The target is a helix-turn-helix type 11 domain-containing protein from Coriobacteriia, possibly one domain of a larger chain. Its sequence is: MPVTKREIADQLGVAKQTVVNYIDKLGLAPEHVTRVGKTDVLDDFAVSALAHALGKNVPPRMATTPSPEEPVADAAAPDPVIAALNGRIADLKEQNERLVAELAELRASRERELSDMRDQLDAANDRAAHLADRVAGIAERQQAMAALPWWKRGTFATKLLGSGSE

The binder is a nanobody, numbered sequentially along its chain, and starts as: QVQLQESGGGLVQPGGSLRLSCTASESILSITNIGWYRQISGKERELVARIIILPDLLDYSDSVKGRFTITRDNTKNTVYLQMNSLKRGDTAVYYCNALTWVNGQKQDIWGQGTQVTVSS

Computed backbone of the complex, before any changes:
Amino acid sequence: MPVTKREIADQLGVAKQTVVNYIDKLGLAPEHVTRVGKTDVLDDFAVSALAHALGKNVPPRMATTPSPEEPVADAAAPDPVIAALNGRIADLKEQNERLVAELAELRASRERELSDMRDQLDAANDRAAHLADRVAGIAERQQAMAALPWWKRGTFATKLLGSGSE
Amino acid sequence: QVQLQESGGGLVQPGGSLRLSCTASESILSITNIGWYRQISGKERELVARIIILPDLLDYSDSVKGRFTITRDNTKNTVYLQMNSLKRGDTAVYYCNALTWVNGQKQDIWGQGTQVTVSS
């Protein structure tokens, strides 16, 4: 049974503007809000969505002869609403556990990546230091040769080749 | 901004089945509603099915009730539309749509669309 925005606001105990805001927030127009004359009316889906979004009970429909919306008749069977909520809790718990595990794996993967990058940087620094030592050794030998009298440079060059393993 | 990637469309015989997928670039738990619209050639885009995430309500158009089922997988940020008992009248471009609010601004996000053709 369609209801106006004011009617549902009164039934839910909220301001009409709150109803207007939530219709927009939930995207209920145009599928569930229809203009009749100069007035917007909401269908049963919109009323239920607003009630749930506002944390209210779904208002009973007046003068409806539905299939029984059975209030609990003290049956021993589990309440379908409670069973559905318990299922939702279990699903959310499982999702939470999966997300925690995924976060842990991502953190471990990042730590491995950072460790690998540190190792690569250390190796590069070691190679650079080794090359710098080799360059310094070559420069040292060149300076030593340049300080020699010319008649000794042949002997020194021979010695350099023999000691080039430093 | 949320981005939507669709897949699963194609050609099928009447009475056949297809499953459409829509993957969001962000968690679907942060989206107000997400689902499917279709545009039949020569007509305006119409709602097919959507999930209003909180309070987790399913919203089907009358033309697809009992034949189509929308579900979600929060861990893959994906919404599925299972389409059974397809009819020639279901031939359309199917668009994934999400409604979200970022910094108080409403964002209405659309996928690229996927063609579903039901033909014998």
């Amino acid at each position: 049974m369609p209801v106006t925005k004011r009617e549902i606001a009164d039934q839910l105990g909220v301001a009409k503007q709150t109803v207007v805001n939530y219709i927009d927030k939930l995207g209920l127009a145009p599928e569930h809000v229809t203009r009749v004359g100069k007035t917007d009316v909401l269908d049963d889906f919109a009323v239920s969505a607003l009630a749930h979004a506002l944390g209210k009970n779904v208002p009973p429909r007046m003068a409806t002869t539905p299939s029984p919306e059975e209030p609990v008749a003290d049956a021993a069977a589990p309440d379908p609403v409670i069973a559905a909520l318990n299922g939702r809790i279990a699903d959310l718990k499982e999702q939470n556990e999966r997300l925690v595990a995924e976060l842990a794996e991502l953190r471990a993967s990042r730590e491995r990546e950072l460790s690998d990058m540190r190792d690569q940087l250390d190796a590069a620094n070691d190679r650079a230091a080794h090359l710098a030592d080799r360059v310094a050794g070559i420069a040292e030998r060149q300076q030593a040769m340049a300080a020699l009298p010319w008649w000794k440079r042949g002997t020194f060059a021979t010695k350099l080749l023999g000691s080039g393993s430093e | 901004q949320v981005q939507l990637q669709e897949s699963g469309g194609g050609l099928v015989q009447p009475g056949g089945s297809l499953r459409l997928s829509c993957t969001a670039s962000e968690s679907i738990l942060s989206i107000t509603n997400i689902g499917w619209y279709r545009q039949i050639s020569g007509k305006e885009r119409e709602l097919v099915a959507r999930i209003i995430i909180l309070p987790d309500l399913l919203d089907y158009s009358d033309s697809v009730k009992g034949r189509f089922t929308i579900t979600r997988d929060n861990t893959k940020n994906t919404v599925y539309l299972q389409m059974n008992s397809l009819k020639r009248g279901d031939t359309a471009v199917y668009y994934c749509n999400a409604l979200t609010w970022v910094n108080g601004q409403k964002q209405d996000i659309w996928g690229q669309g996927t063609q579903v053709t039901v033909s014998s």

The site centres on the target's Asp24–Leu26 helical segment, the following loop bearing Gly27, Glu31 and His32, and a helix face running from Phe45 to Ala53. All structures and outcomes here come from prediction, not from experiment. Each variant is built on and compared with the best design so far, called the template.

Leu29Thr/Trp101Gln is expected to be a weaker binder. In CDR1, Leu29 only grazes the target, whereas Trp101 in CDR3 lies against the target's Asp24 and Lys25 and hydrogen-bonds to the Lys25 backbone. The variant cannot be placed reliably, perhaps because glutamine lacks the broad indole surface.

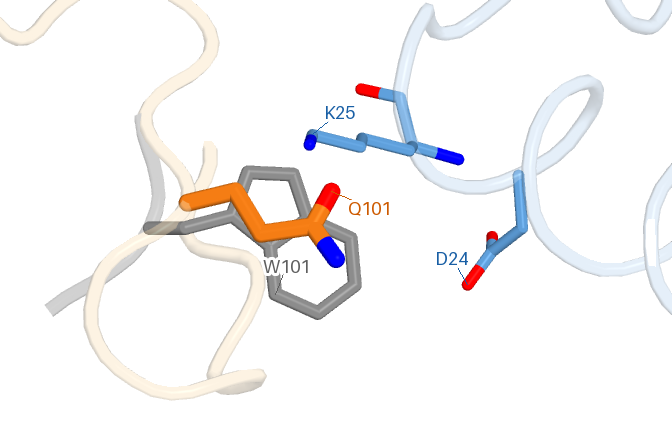
Trp101Gln near target Asp24 and Lys25, with the old side chain gray, the new one orange and target residues blue. Throughout, dashed lines are the polar contacts of just the one model drawn; some don't hold up in repeat predictions, and the text doesn't count them.

Asp56Asn/Leu58Thr/Lys106Arg leaves computed binding about level, and the template stays. The CDR2 positions 56 and 58 have little contact before or after. In CDR3, arginine keeps the positive charge and reproduces lysine's salt bridge to the target's Asp24.

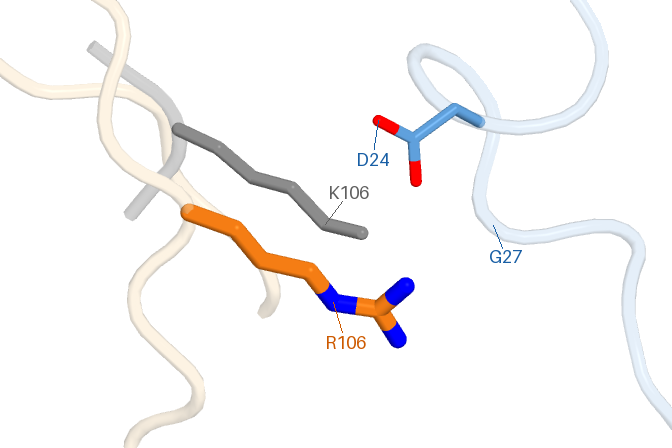
Lys106Arg with target Asp24 and Gly27.

Leu29Thr/Arg50Lys is expected to hurt greatly. Arg50 in CDR2 pairs with the target's Glu31 and hydrogen-bonds to its Gly27 backbone, a double role suited to the branched guanidinium group. No dependable pose emerges, and lysine's effect cannot be separated from that of Leu29Thr.

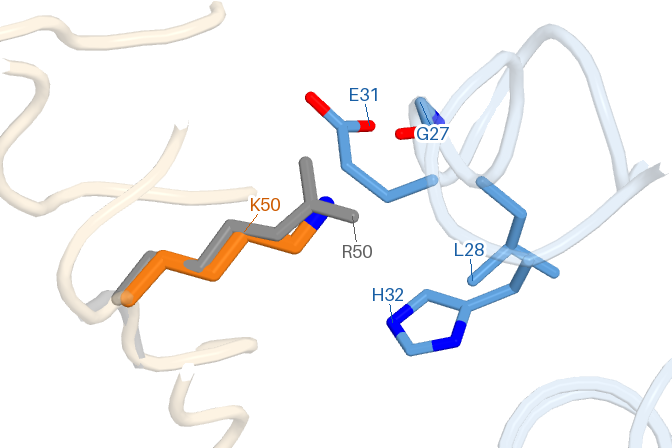
Arg50Lys beside target Gly27, Leu28, Glu31 and His32.

With Leu54Arg/Asp56Asn/Leu57Met, all in CDR2, computed binding goes up. Met57 retains leucine's packing on the target's Phe45 and Ala49 and also reaches Ser48, suggesting that a flexible nonpolar chain fits this helix face. Arg54, like leucine, only brushes the target's Leu26, and Asn56 has no lasting contact. The credit is shared, and all three enter the template.

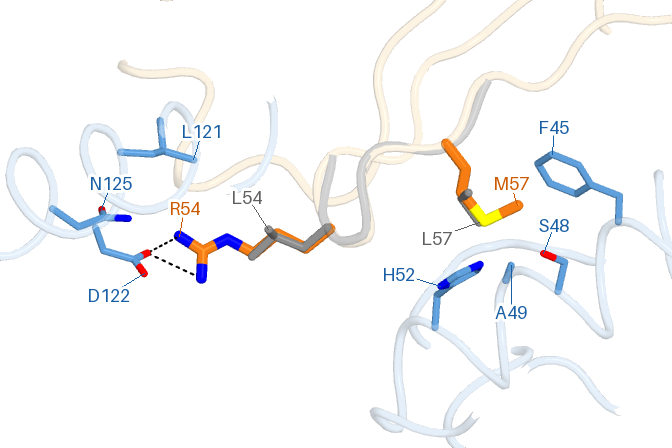
Leu57Met and Leu54Arg, with target residues including Phe45, Ser48, Ala49 and His52.

Asn33Phe/Ile52Val/Asp59Tyr is expected to be a much weaker binder. In the template, Asn33 of CDR1 hydrogen-bonds to the target's Leu26 backbone. In CDR2, Ile52 rests on the target's Phe45 and Asp59 hydrogen-bonds to its His32. Replacing small polar groups with rings while shortening a packing residue may disrupt all of these, and the pose becomes uncertain.

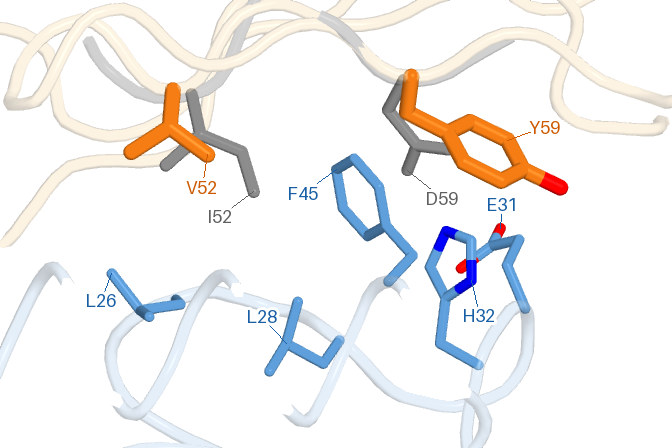
Asp59Tyr and Ile52Val among target Leu26, Glu31, His32 and Phe45.

Thr32Ser/Asn56Asp is about equal by the score and is not adopted. Lacking threonine's methyl group, CDR1 residue 32 trades packing on the target's Leu26 for a hydrogen bond to the Lys25 backbone, apparently an even exchange. Position 56 remains unengaged.

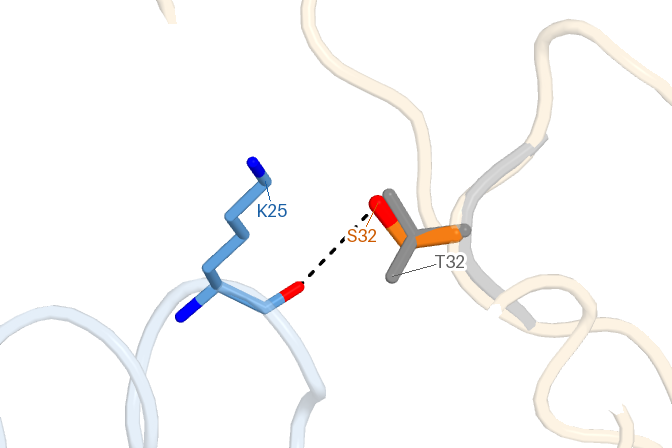
Thr32Ser next to target Lys25.

Ser30Gly/Pro55Val is expected to help. Pro55 in CDR2 covers the target's His52 and Ala53; valine extends this to Ala49, and the binder's Arg54 now settles against the target's Leu26. A compact branched chain plausibly suits the small alanines. Position 30 in CDR1 has no steady contact, though glycine could act through loop flexibility. Both mutations are carried forward.

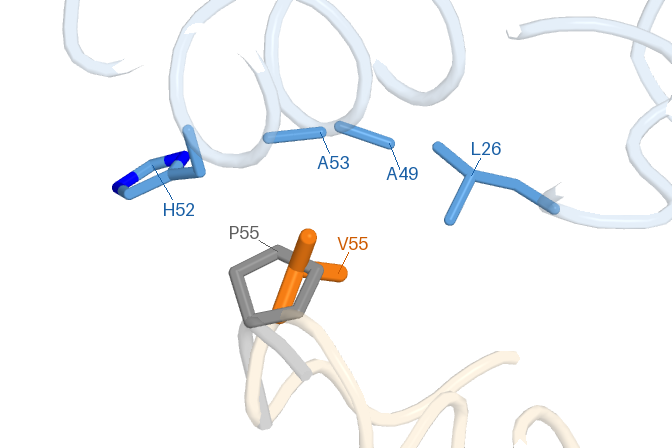
Pro55Val against target Leu26, Ala49, His52 and Ala53.

Asn33Thr/Asp108His is inferior by the score. Threonine loses asparagine's hydrogen bond to the target's Leu26 backbone, and the bond from framework Tyr37 to the target's Glu31 also disappears. CDR3 position 108 stays clear of the target, so the missing amide is the likelier cause.

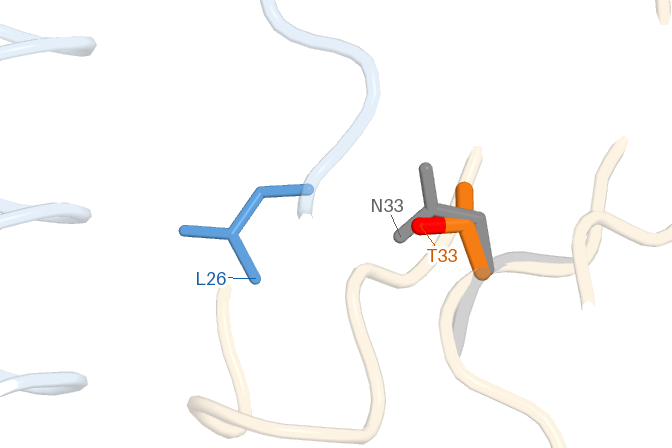
Asn33Thr beside target Leu26.

For Arg50Lys/Arg54Lys/Leu99Phe, computed binding goes down sharply. Lys50 preserves the bonds to the target's Gly27 and Glu31, while Phe99 in CDR3 turns a glancing contact into packing on Gly27. Lys54 gives up the packing on the target's Leu26 and remains near the like-charged Lys25. These changes hardly explain so large a drop.

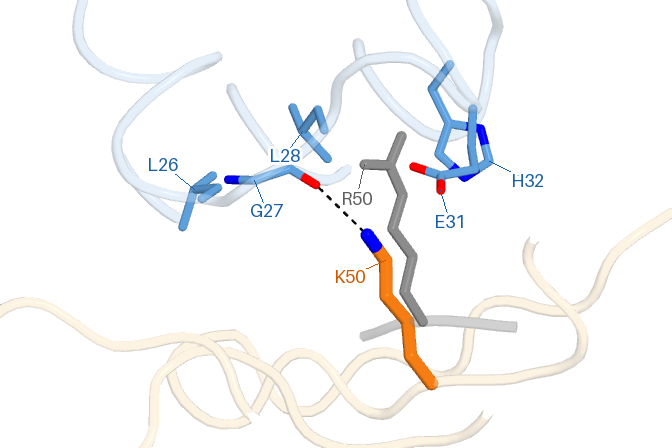
Arg50Lys with target Leu26, Gly27, Glu31 and His32.

Arg50His/Val55Ile/Leu58Ile is far inferior by the score and yields no reliable pose. Histidine is shorter than arginine and mostly neutral, so it probably cannot bridge the target's Gly27 and Glu31. The bulkier Ile55 might also crowd the target's Ala49 and Ala53, while Leu58 has only a faint contact to lose.

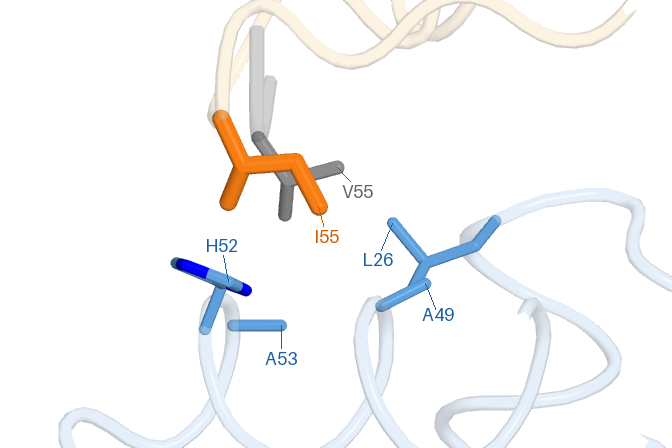
Val55Ile near target Leu26, Ala49, His52 and Ala53.

Arg50Tyr/Met57Leu/Lys106Arg is expected to hurt severely, with the binder's placement unresolved. Tyrosine cannot form a salt bridge with the target's Glu31. Since Leu57 and Arg106 have each been accommodated before, position 50 is the main suspect.

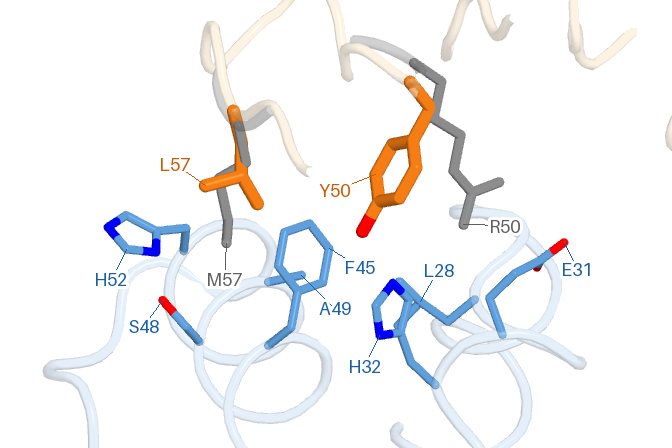
Arg50Tyr and Met57Leu, with target residues including Glu31, His32, Phe45 and Ala49.

Asn33Thr/Asn56Met is expected to be a weaker binder. Thr33 again forfeits the bond to the target's Leu26 backbone, and the binder's Tyr37 and Trp101 lose their hydrogen bonds. Met56 merely skims the target's Arg107. Added packing by the binder's Ile52 and Lys106 apparently fails to compensate, strengthening the case for asparagine at 33.

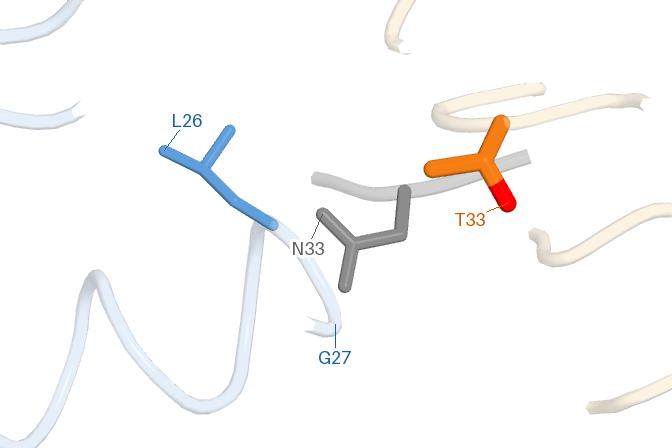
Asn33Thr near target Leu26 and Gly27.

With Asp59Phe/Leu99Thr, computed binding goes down steeply and no trustworthy pose is found. Asp59 packs between the target's His32 and Phe45 and hydrogen-bonds to the histidine, a bond phenylalanine cannot make. Leu99 touches the target only lightly, although threonine there could disturb CDR3.

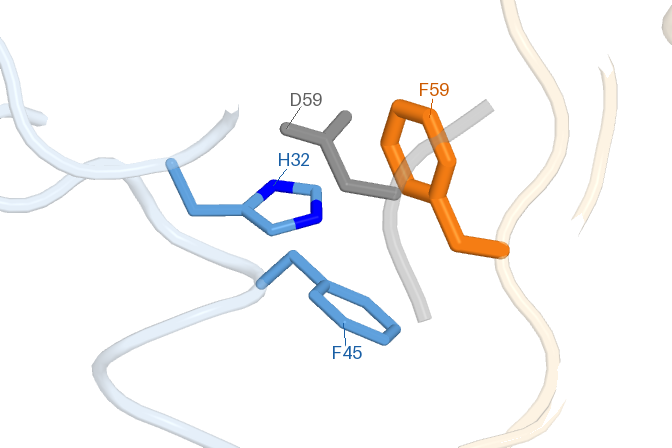
Asp59Phe beside target His32 and Phe45.

Arg50Gly/Arg54Tyr/Leu99Met is expected to be a far weaker binder. Glycine abandons the bonds to the target's Gly27 and Glu31, and the pose moves. Tyr54 hydrogen-bonds to the target's Lys25 and packs on Lys25, Leu26 and Ala53, while Met99 lies against Gly27. These additions seem unable to replace the arginine anchor at 50.

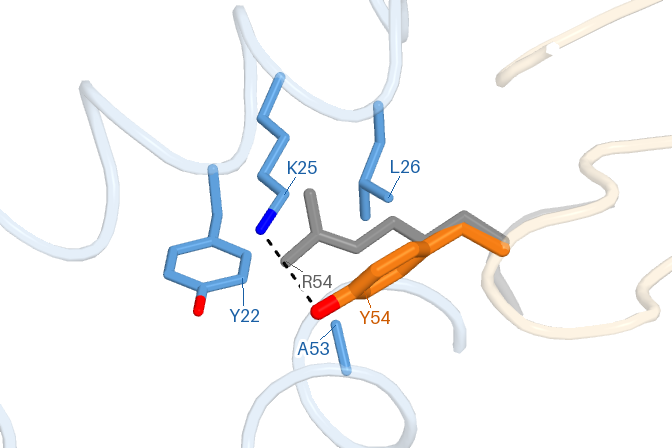
Arg54Tyr among target Tyr22, Lys25, Leu26 and Ala53.

Lys106Arg/Asp108His is superior by the score and becomes the template. The binder repositions, and Arg106 keeps the salt bridge to the target's Asp24 while adding one to Glu94, a hydrogen bond to the Asp24 backbone, and packing on Asp24 and Lys25. The binder's Trp101 leaves that patch, its Asn33 gains a bond to the target's Gly27 backbone, and its Ile52 reaches the target's Leu26. His108 makes no steady contact. Because Arg106 appeared earlier without a gain, the benefit may depend on His108 or on the mutations accumulated since.

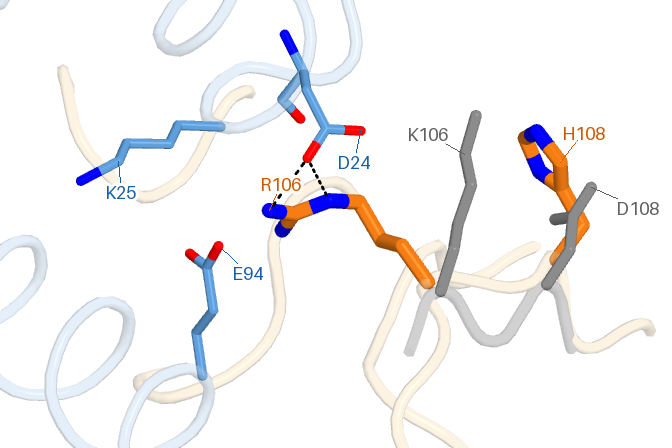
Lys106Arg and Asp108His, with target Asp24, Lys25 and Glu94.

Thr32Leu/Ile52Leu is expected to hurt substantially. Both positions lose their packing on the target's Leu26: Leu32 just grazes Lys25, and Leu52 holds only Phe45. The pose changes and the binder's Asn33 loses its bond to the target's Gly27. Leucine's greater bulk at 32, or its different branching at 52, may spoil the fit.

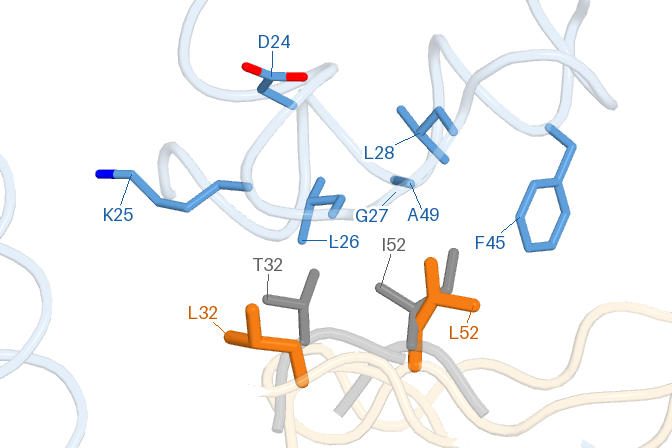
Ile52Leu and Thr32Leu, with target residues including Lys25, Leu26, Gly27 and Phe45.

The best design overall carries Ser30Gly/Leu54Arg/Pro55Val/Asp56Asn/Leu57Met/Lys106Arg/Asp108His and is expected to be a much stronger binder than the starting nanobody, although its modelled interface is only moderately confident. Its sequence is: QVQLQESGGGLVQPGGSLRLSCTASESILGITNIGWYRQISGKERELVARIIIRVNMLDYSDSVKGRFTITRDNTKNTVYLQMNSLKRGDTAVYYCNALTWVNGQRQHIWGQGTQVTVSS

In this complex the binder's Arg54 hydrogen-bonds to the target's Tyr22 and forms a salt bridge with Asp91. The binder's Trp101 rests on the target's Glu94 and Glu97, and framework Arg72 pairs with the target's Asp74.

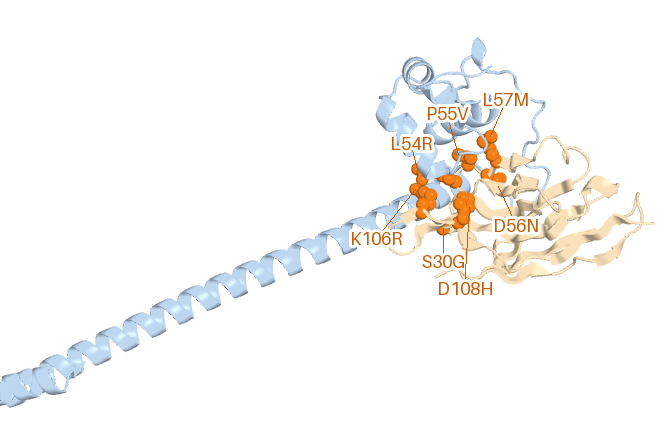
The whole final complex, with the target pale blue, the binder pale orange and side chains that differ from the start as orange spheres.

The predictions favor a binder that combines polar anchors with closely fitted nonpolar packing. The best-supported anchor is Arg50, spanning the target's Gly27 and Glu31: every variant replacing it fares far worse, though always with other mutations present. Beside it, the target's Leu26–Gly27 backbone suits an amide at binder position 33, and its His32 suits a small hydrogen-bonding residue such as Asp59. The surface formed by the target's Leu26, Phe45, Ala49 and Ala53 is best covered by the binder's Ile52, Val55 and Met57, with a small threonine or serine at 32. Arginines at 54 and 106 complement the target's acidic Asp91, Asp24 and Glu94, and tryptophan is worth retaining at 101. The predictions argue against replacing Arg50 even with lysine, against threonine at 33, against aromatic rings at 33 or 59, and against introducing leucine at both 32 and 52.